# Designing a minibinder against a Streptomyces DUF5753 protein

This site on a DUF5753 domain-containing protein from Streptomyces poses a mixed chemical problem. Nonpolar strand residues lie close to arginines and glutamates, so a binder has to cover oily surface while accommodating both kinds of charge. All structures and binding changes here are computational predictions, not observations.

Target sequence: MRSWEPALIPGLLQTPEYARSVITSGPTFITPERVDQLIEVRQERQRRIEAGGTHFTAIIWEPAVTALSDDLGIRTGQWLRLLDTGQRQNVTVQLLPASASKIAGMSGPFVAFSFGVEPNVEAVAVRNVANTSVVEAPADLALYSNVFDQLRSAAMSPQESAGRIRQLLSDAEQPTKEAP

The starting binder has 63 residues: MRDRLSEKAYRLLVKYKAAYDMIYDSSGIPTEEDEKELEKLKKEIREEIKNYEERDEFEEFLN

Predicted starting complex, target first:
Amino acid sequence: MRSWEPALIPGLLQTPEYARSVITSGPTFITPERVDQLIEVRQERQRRIEAGGTHFTAIIWEPAVTALSDDLGIRTGQWLRLLDTGQRQNVTVQLLPASASKIAGMSGPFVAFSFGVEPNVEAVAVRNVANTSVVEAPADLALYSNVFDQLRSAAMSPQESAGRIRQLLSDAEQPTKEAP
Amino acid sequence: MRDRLSEKAYRLLVKYKAAYDMIYDSSGIPTEEDEKELEKLKKEIREEIKNYEERDEFEEFLN
Repeated sequence: MRSWEPALIPGLLQTPEYARSVITSGPTFITPERVDQLIEVRQERQRRIEAGGTHFTAIIWEPAVTALSDDLGIRTGQWLRLLDTGQRQNVTVQLLPASASKIAGMSGPFVAFSFGVEPNVEAVAVRNVANTSVVEAPADLALYSNVFDQLRSAAMSPQESAGRIRQLLSDAEQPTKEAP
Repeated sequence: MRDRLSEKAYRLLVKYKAAYDMIYDSSGIPTEEDEKELEKLKKEIREEIKNYEERDEFEEFLN
């Protein structure tokens, strides 16, 4: 599974607190009970990925990570989750540099699926405002596969990405200090 | 498991998993159209596999 997120944290990597803040900030009213249900579904799916078997690669545009919440507790908790989950053998987290806006602008968010032999992309899912589209045509799948390869090539390494997130944590833990 | 499915059943399962995973792994709220499409796909898959020996195994993917 390969995920591109230019604005938000991928759902498989979300803390419950971040997920709640995103769900409740949307344009549609939603009951607290329904919010709890949606968070629980994400948590169940996260547990299945953590049990292994499927490789998950996330490319996240750096501003989506740096500006993910006004709440320090939510920011800190979500950054720690990215570091912890990114250490798993079946999970790769990479940041696309903020300066790579032309590459980040090539596509809105999508998830590419390989159920058979890697690296064969068998479906791509795209969230629209009113629905979710599933792309299946081989020529279109090849375009998305190429876009993902370009995003990954321009992204920081997993090690550099973790280093950037640790820097964000360190800076947030010293709010009375000026920049280094 | 692919070798035990018709091409149609396999493509429906792939489409269902991709839609489900995007709907619940993305940062959005499922729309009424999303839920309707998932239920439609589940019905089509159940019809395709109703005579399969492995039917119960495939039902687990739908939940």

Edits always refer to the binder. Each variant is built on and compared with the incumbent, the best design so far.

## 1. M1L and S27G

Both edits fall in loops. Binder M1 has no steady partner, and S27 rests against target L8. The predicted verdict is stabilizing for binding, and the variant becomes the incumbent.

L1 reaches target F115, as binder Y10 and L13 now do too. The G27 backbone hydrogen-bonds to target E5 and Q14. Leucine plausibly helps cover the aromatic ring while glycine lets the loop settle closer, though their contributions cannot be separated.

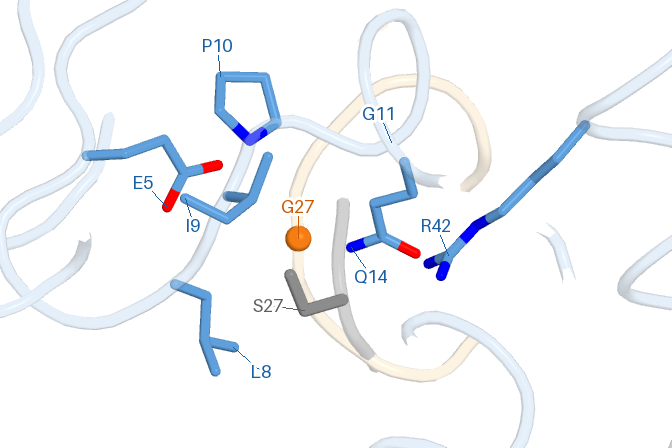
S27G near target E5, L8 and Q14, with the old side chain gray, the new one orange and target residues blue. Here and below, any dashes link polar atoms that lie close in one sampled model; some don't hold up in repeat predictions, and the text doesn't count them.

## 2. L13W, G27D and P30Y

Binder L13, in helix 1, touches target F115. In the following loop, G27 bonds to target E5 and Q14, and P30 meets target L38. Benchmarked against the incumbent, the variant is predicted to rank lower for binding.

W13 keeps F115, but binder L1 and Y10 lose it. D27 gives up the backbone bonds, and Y30 only grazes the target. Larger side chains may disturb both regions, and aspartate could be unwelcome near E5.

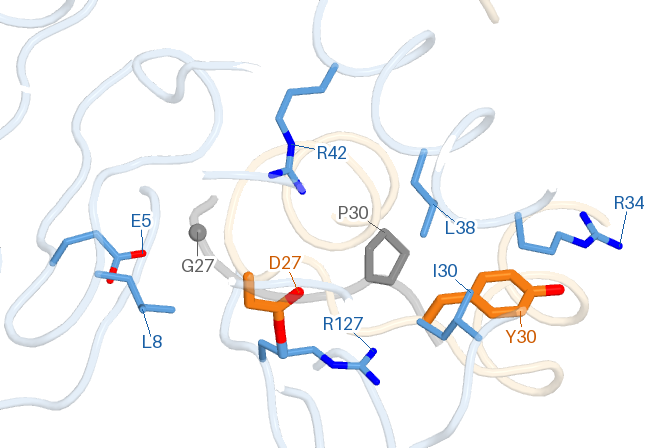
G27D and P30Y with target E5, L8, R34 and L38.

## 3. L1F, L13I and G27N

Binder L1 and L13 both lie against target F115, while G27 bonds to target E5 and Q14. In the model, this variant seems to bind much less strongly than the incumbent.

F1 finds no steady partner, I13 hardly reaches F115, and N27 leans on target L8 without the backbone bonds. Serine, aspartate and asparagine all lack those bonds at position 27, suggesting that the loop needs glycine's small size or flexibility.

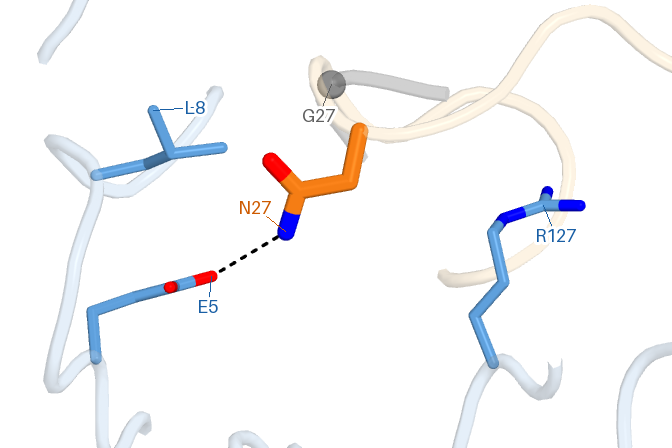
G27N near target E5, L8 and R127, with the old binder laid onto the new pose.

## 4. K15R, D21R and I29F

In helix 1, binder K15 touches target V134 and E136, while D21 touches target M1 and forms a salt bridge with R45. Loop residue I29 contacts target V22 and I23, and its backbone bonds to R127. With these edits, predicted engagement is enhanced, and all three pass into the new incumbent.

R15 adds a salt bridge to E136. F29 keeps the same partners, perhaps covering them more fully. R21 still touches M1 but trades its salt bridge for a like charge near R45. That looks unfavorable, so the other edits may be compensating for it.

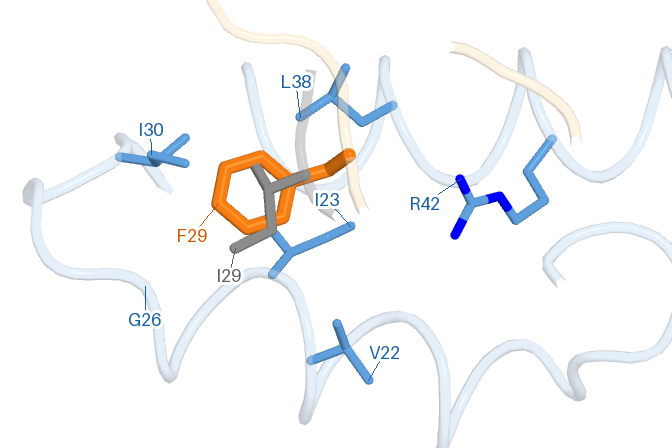
I29F with target V22, I23, L38 and R42.

## 5. L1F, V14A and E35R

Binder L1 touches target F115, V14 sits against F115 and E122, and E35 in helix 2 pairs with target R34. The computed verdict is strongly destabilizing for binding.

The model cannot place this variant reliably, so its contacts are unknown. Alanine may leave a gap beside F115, and arginine would turn attraction to R34 into repulsion. L1F also appears in variant 3, but is never tested alone.

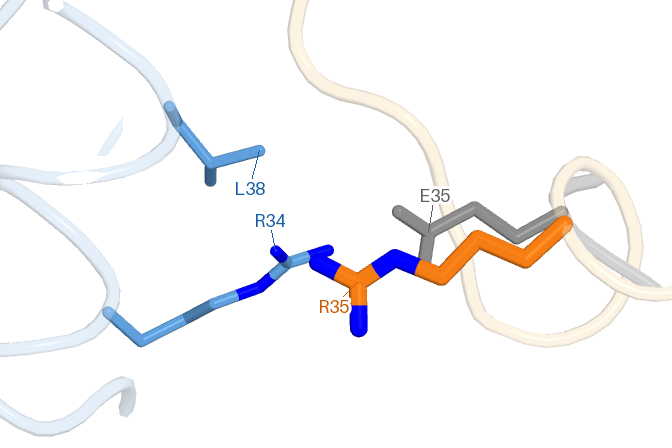
E35R beside target R34 and L38, with the variant laid onto the earlier design's pose.

## 6. R15W and A19I

Binder R15 lies across target V134 and forms a salt bridge with E136. One helical turn away, A19 brushes target A125 and V134. The prediction ranks this variant below the incumbent for binding.

W15 touches the same residues as arginine but cannot pair with the glutamate. I19 gains firmer contact with V134, while binder I23 loses target T132. The added nonpolar contact apparently does not repay these losses.

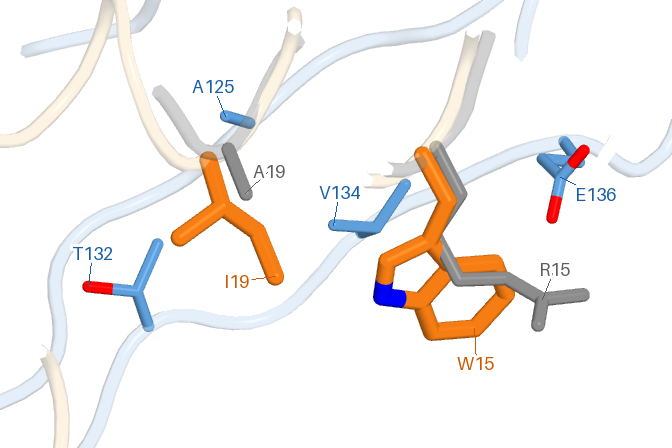
R15W and A19I with target A125, T132, V134 and E136.

## 7. R21F, G28D and E35W

Binder R21 touches target M1 near R45, the backbone of loop residue G28 bonds to target R42, and E35 pairs with target R34. The variant appears to bind far more weakly than the incumbent in the prediction.

Locally, the new contacts look attractive. F21 meets target M1, L12, V111 and F113, D28 pairs with R127, and W35 lies along R34 and L38. However, the R42 bond and R34 salt bridge disappear, and binder L1, Y10 and L13 all lose F115. The new contacts may come at the price of shifting helix 1.

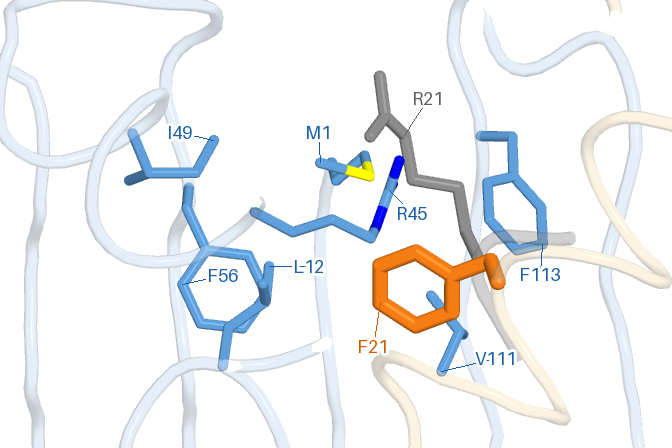
R21F among target M1, L12, R45, V111 and F113.

## 8. R15M and A19V

Binder R15 contacts target V134 and pairs with E136, while A19 lightly touches target A125 and V134. If the binder takes on these edits, its engagement is expected to be impaired.

M15 keeps both neighbors without the salt bridge, V19 makes only glancing contacts, and binder S26 loses its hydrogen bond to target R127. Together with variant 6, this points to a role for the charge at 15, although both variants also enlarge position 19.

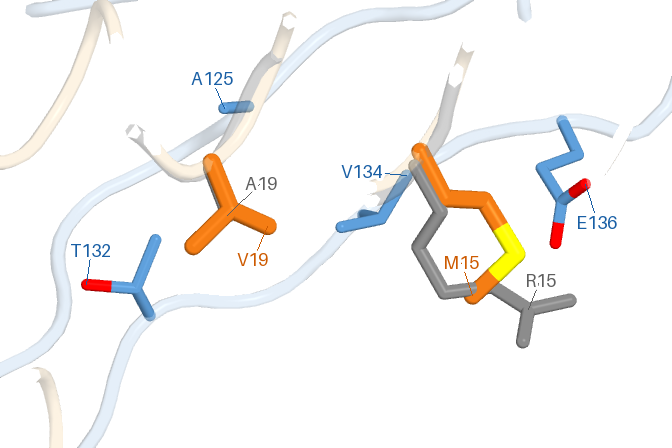
R15M and A19V with target A125, T132, V134 and E136.

## 9. R2L and R11A

Binder R2, in the opening loop, forms a salt bridge with target E122. R11, in helix 1, only skims target E136. The predicted verdict is roughly neutral for binding, and the incumbent stays.

L2 takes over the contact with target F115 from binder L1, and A11 remains marginal. The R2 salt bridge seems dispensable here, perhaps because exposed ion pairs gain little over hydration.

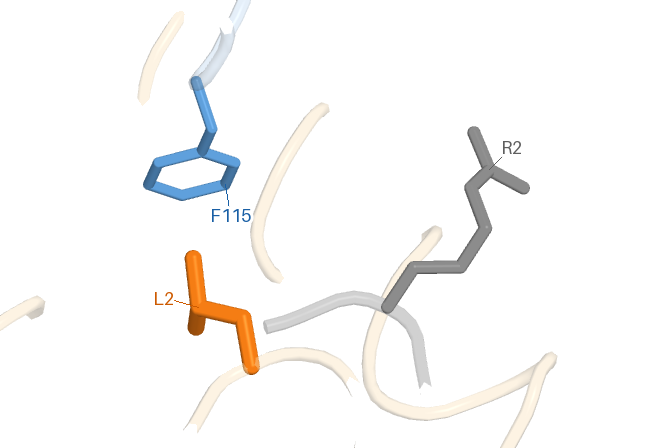
R2L beside target F115, with the old binder laid onto the new pose.

## 10. L1A and R21Y

Binder L1 rests on target F115, and R21 touches target M1 close to R45. Against the incumbent, this variant ranks lower in predicted binding.

A1 has no steady contact, and binder R2 loses its salt bridge to target E122. Y21 reaches target M1 and F113 and removes the like-charge pairing. Any benefit there may be outweighed by a looser binder N terminus.

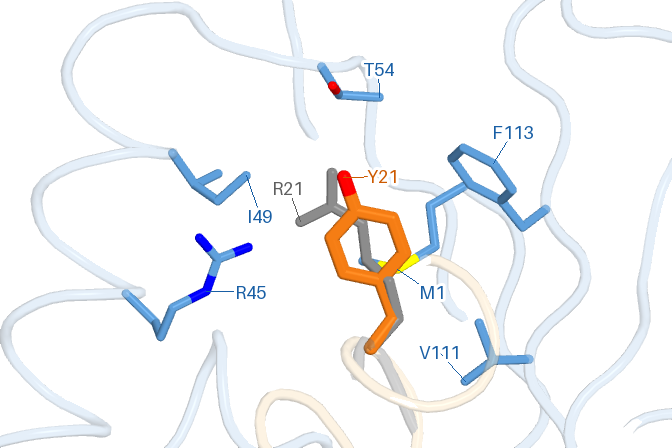
R21Y with target M1, R45, V111 and F113.

## 11. I23V and N63Q

Binder I23, in helix 1, touches target T132 and bonds through its backbone to R127. The backbone of terminal N63 bonds to target R48. The modelled variant seems to bind about as strongly as the incumbent, which is retained.

V23 keeps both interactions, as suits a similar branched side chain. Q63 barely reaches R48, suggesting that the terminal bond contributes little.

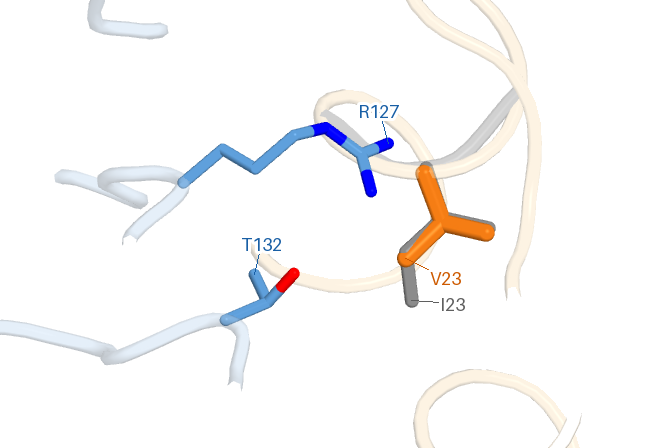
I23V with target R127 and T132.

## 12. S26Y and P30G

Binder S26 hydrogen-bonds to target R127, and its backbone bonds to target G11 and R42. P30 sits against target L38. With these loop edits, predicted engagement is severely impaired.

Y26 contacts target E5, P109 and R127, but of those bonds only the one to R42 survives. G30 has no steady partner, and binder Y10 and V14 lose close contact with target E122. A bulky ring and the loss of proline's rigidity probably reshape the loop.

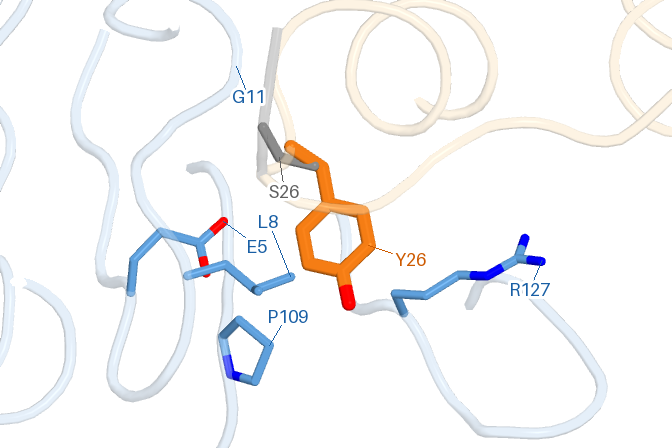
S26Y among target E5, G11, P109 and R127.

## 13. K17G, I23V and N63Q

Binder K17, in helix 1, lies against target F113 and F115. I23 contacts target R127 and T132, and N63 bonds to target R48. The computed verdict is about neutral for binding, so no edit is kept.

V23 and Q63 behave much as in variant 11, so K17G itself appears tolerated. G17 scarcely touches F113, but binder A18 and R21 now contact that ring and may compensate.

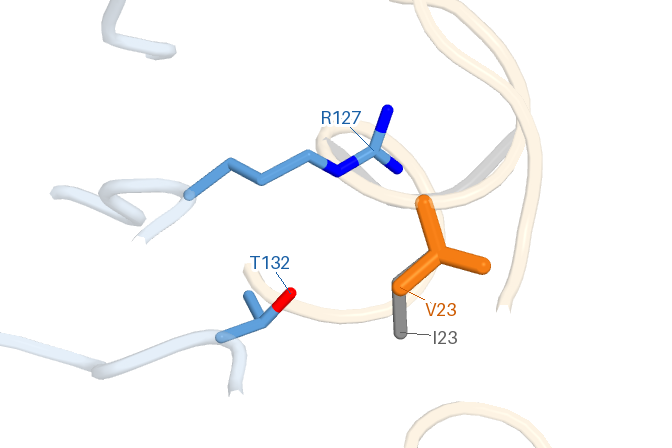
I23V in this variant, beside target R127 and T132.

## 14. Y20F and F61L

Binder Y20, in helix 1, rests against target R45, and F61, in helix 3, touches target F115. The variant ranks about level with the incumbent for predicted binding and does not replace it.

F20 still meets R45, suggesting that the hydroxyl is unnecessary. L61 loses F115 with little apparent cost, so this contact is probably peripheral.

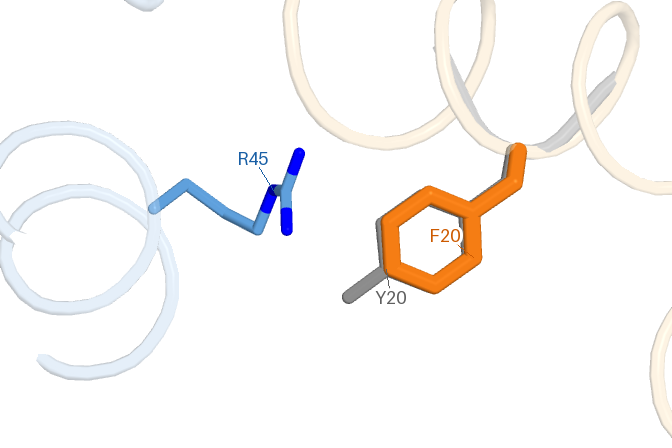
Y20F beside target R45.

## 15. L13V, V14F and D25N

Binder L13 and V14 flank target F115, and V14 also touches E122. At the end of helix 1, D25 pairs with target R45 and makes backbone bonds to G11 and L12. The variant is predicted to bind much less strongly than the incumbent.

V13 loses contact. F14 adds target A123, but binder L1 and Y10 lose F115, and Y10 loses its hydrogen bond to E122. N25 keeps the backbone bonds while reducing the salt bridge to a hydrogen bond. Crowding at 14 and the lost charge are both plausible causes.

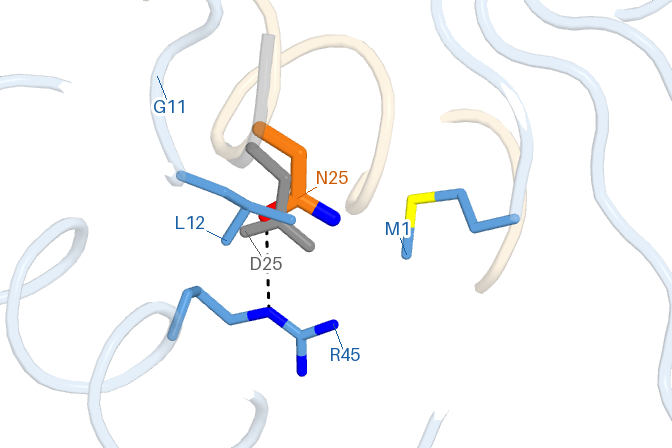
D25N with target M1, G11, L12 and R45.

## 16. Y10I, R21A and D34L

Binder Y10, in helix 1, touches target F115 and hydrogen-bonds to E122, while R21 contacts target M1. D34, in helix 2, pairs with target R127 and hydrogen-bonds to T132. If the binder takes on these edits, the model expects its engagement to be greatly impaired.

I10 has no steady partner, A21 and L34 make only faint contacts, and binder L1 and L13 lose F115. The variant probably suffers from giving up polar anchors in two separate regions.

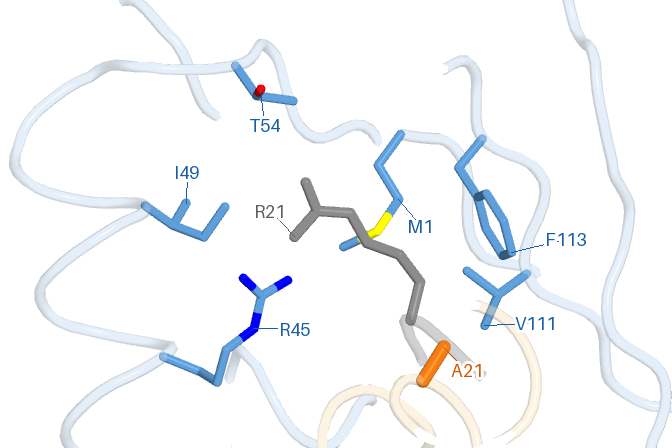
R21A with target M1, R45, V111 and F113.

## What the target wants from a binder

The best design is variant 4, carrying M1L, K15R, D21R, S27G and I29F. Its predicted binding is far better than that of the start, and the model places it with confidence.

Final sequence: LRDRLSEKAYRLLVRYKAAYRMIYDSGGFPTEEDEKELEKLKKEIREEIKNYEERDEFEEFLN

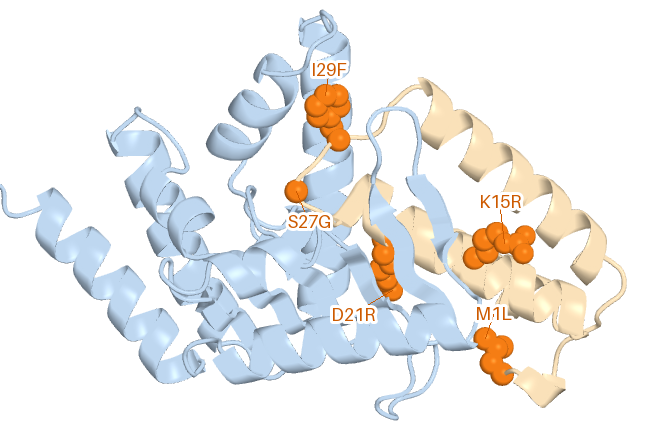
The final complex, with the target pale blue, the binder pale orange and side chains that differ from the start as orange spheres.

Because every variant combines edits, single-position preferences are inferences. The predictions favor a fitted nonpolar cluster around target F115, built from binder L1, Y10, L13 and V14. Binder M22, never varied, lies against the target's strands, and F29 covers target V22 and I23.

They also favor a compact loop, with serine at 26, glycine at 27 and 28, and proline at 30. The preferred charge pairs are binder R15 with target E136, D25 with R45, D34 with R127, and E35 with R34. Binder positions 2, 11, 17, 20, 23, 61 and 63 tolerate the substitutions tried, and the best residue at 21 remains unresolved.

The predictions argue against adding bulk at 26 to 28, removing those charge pairs, or gaining local contacts at the expense of the F115 cluster.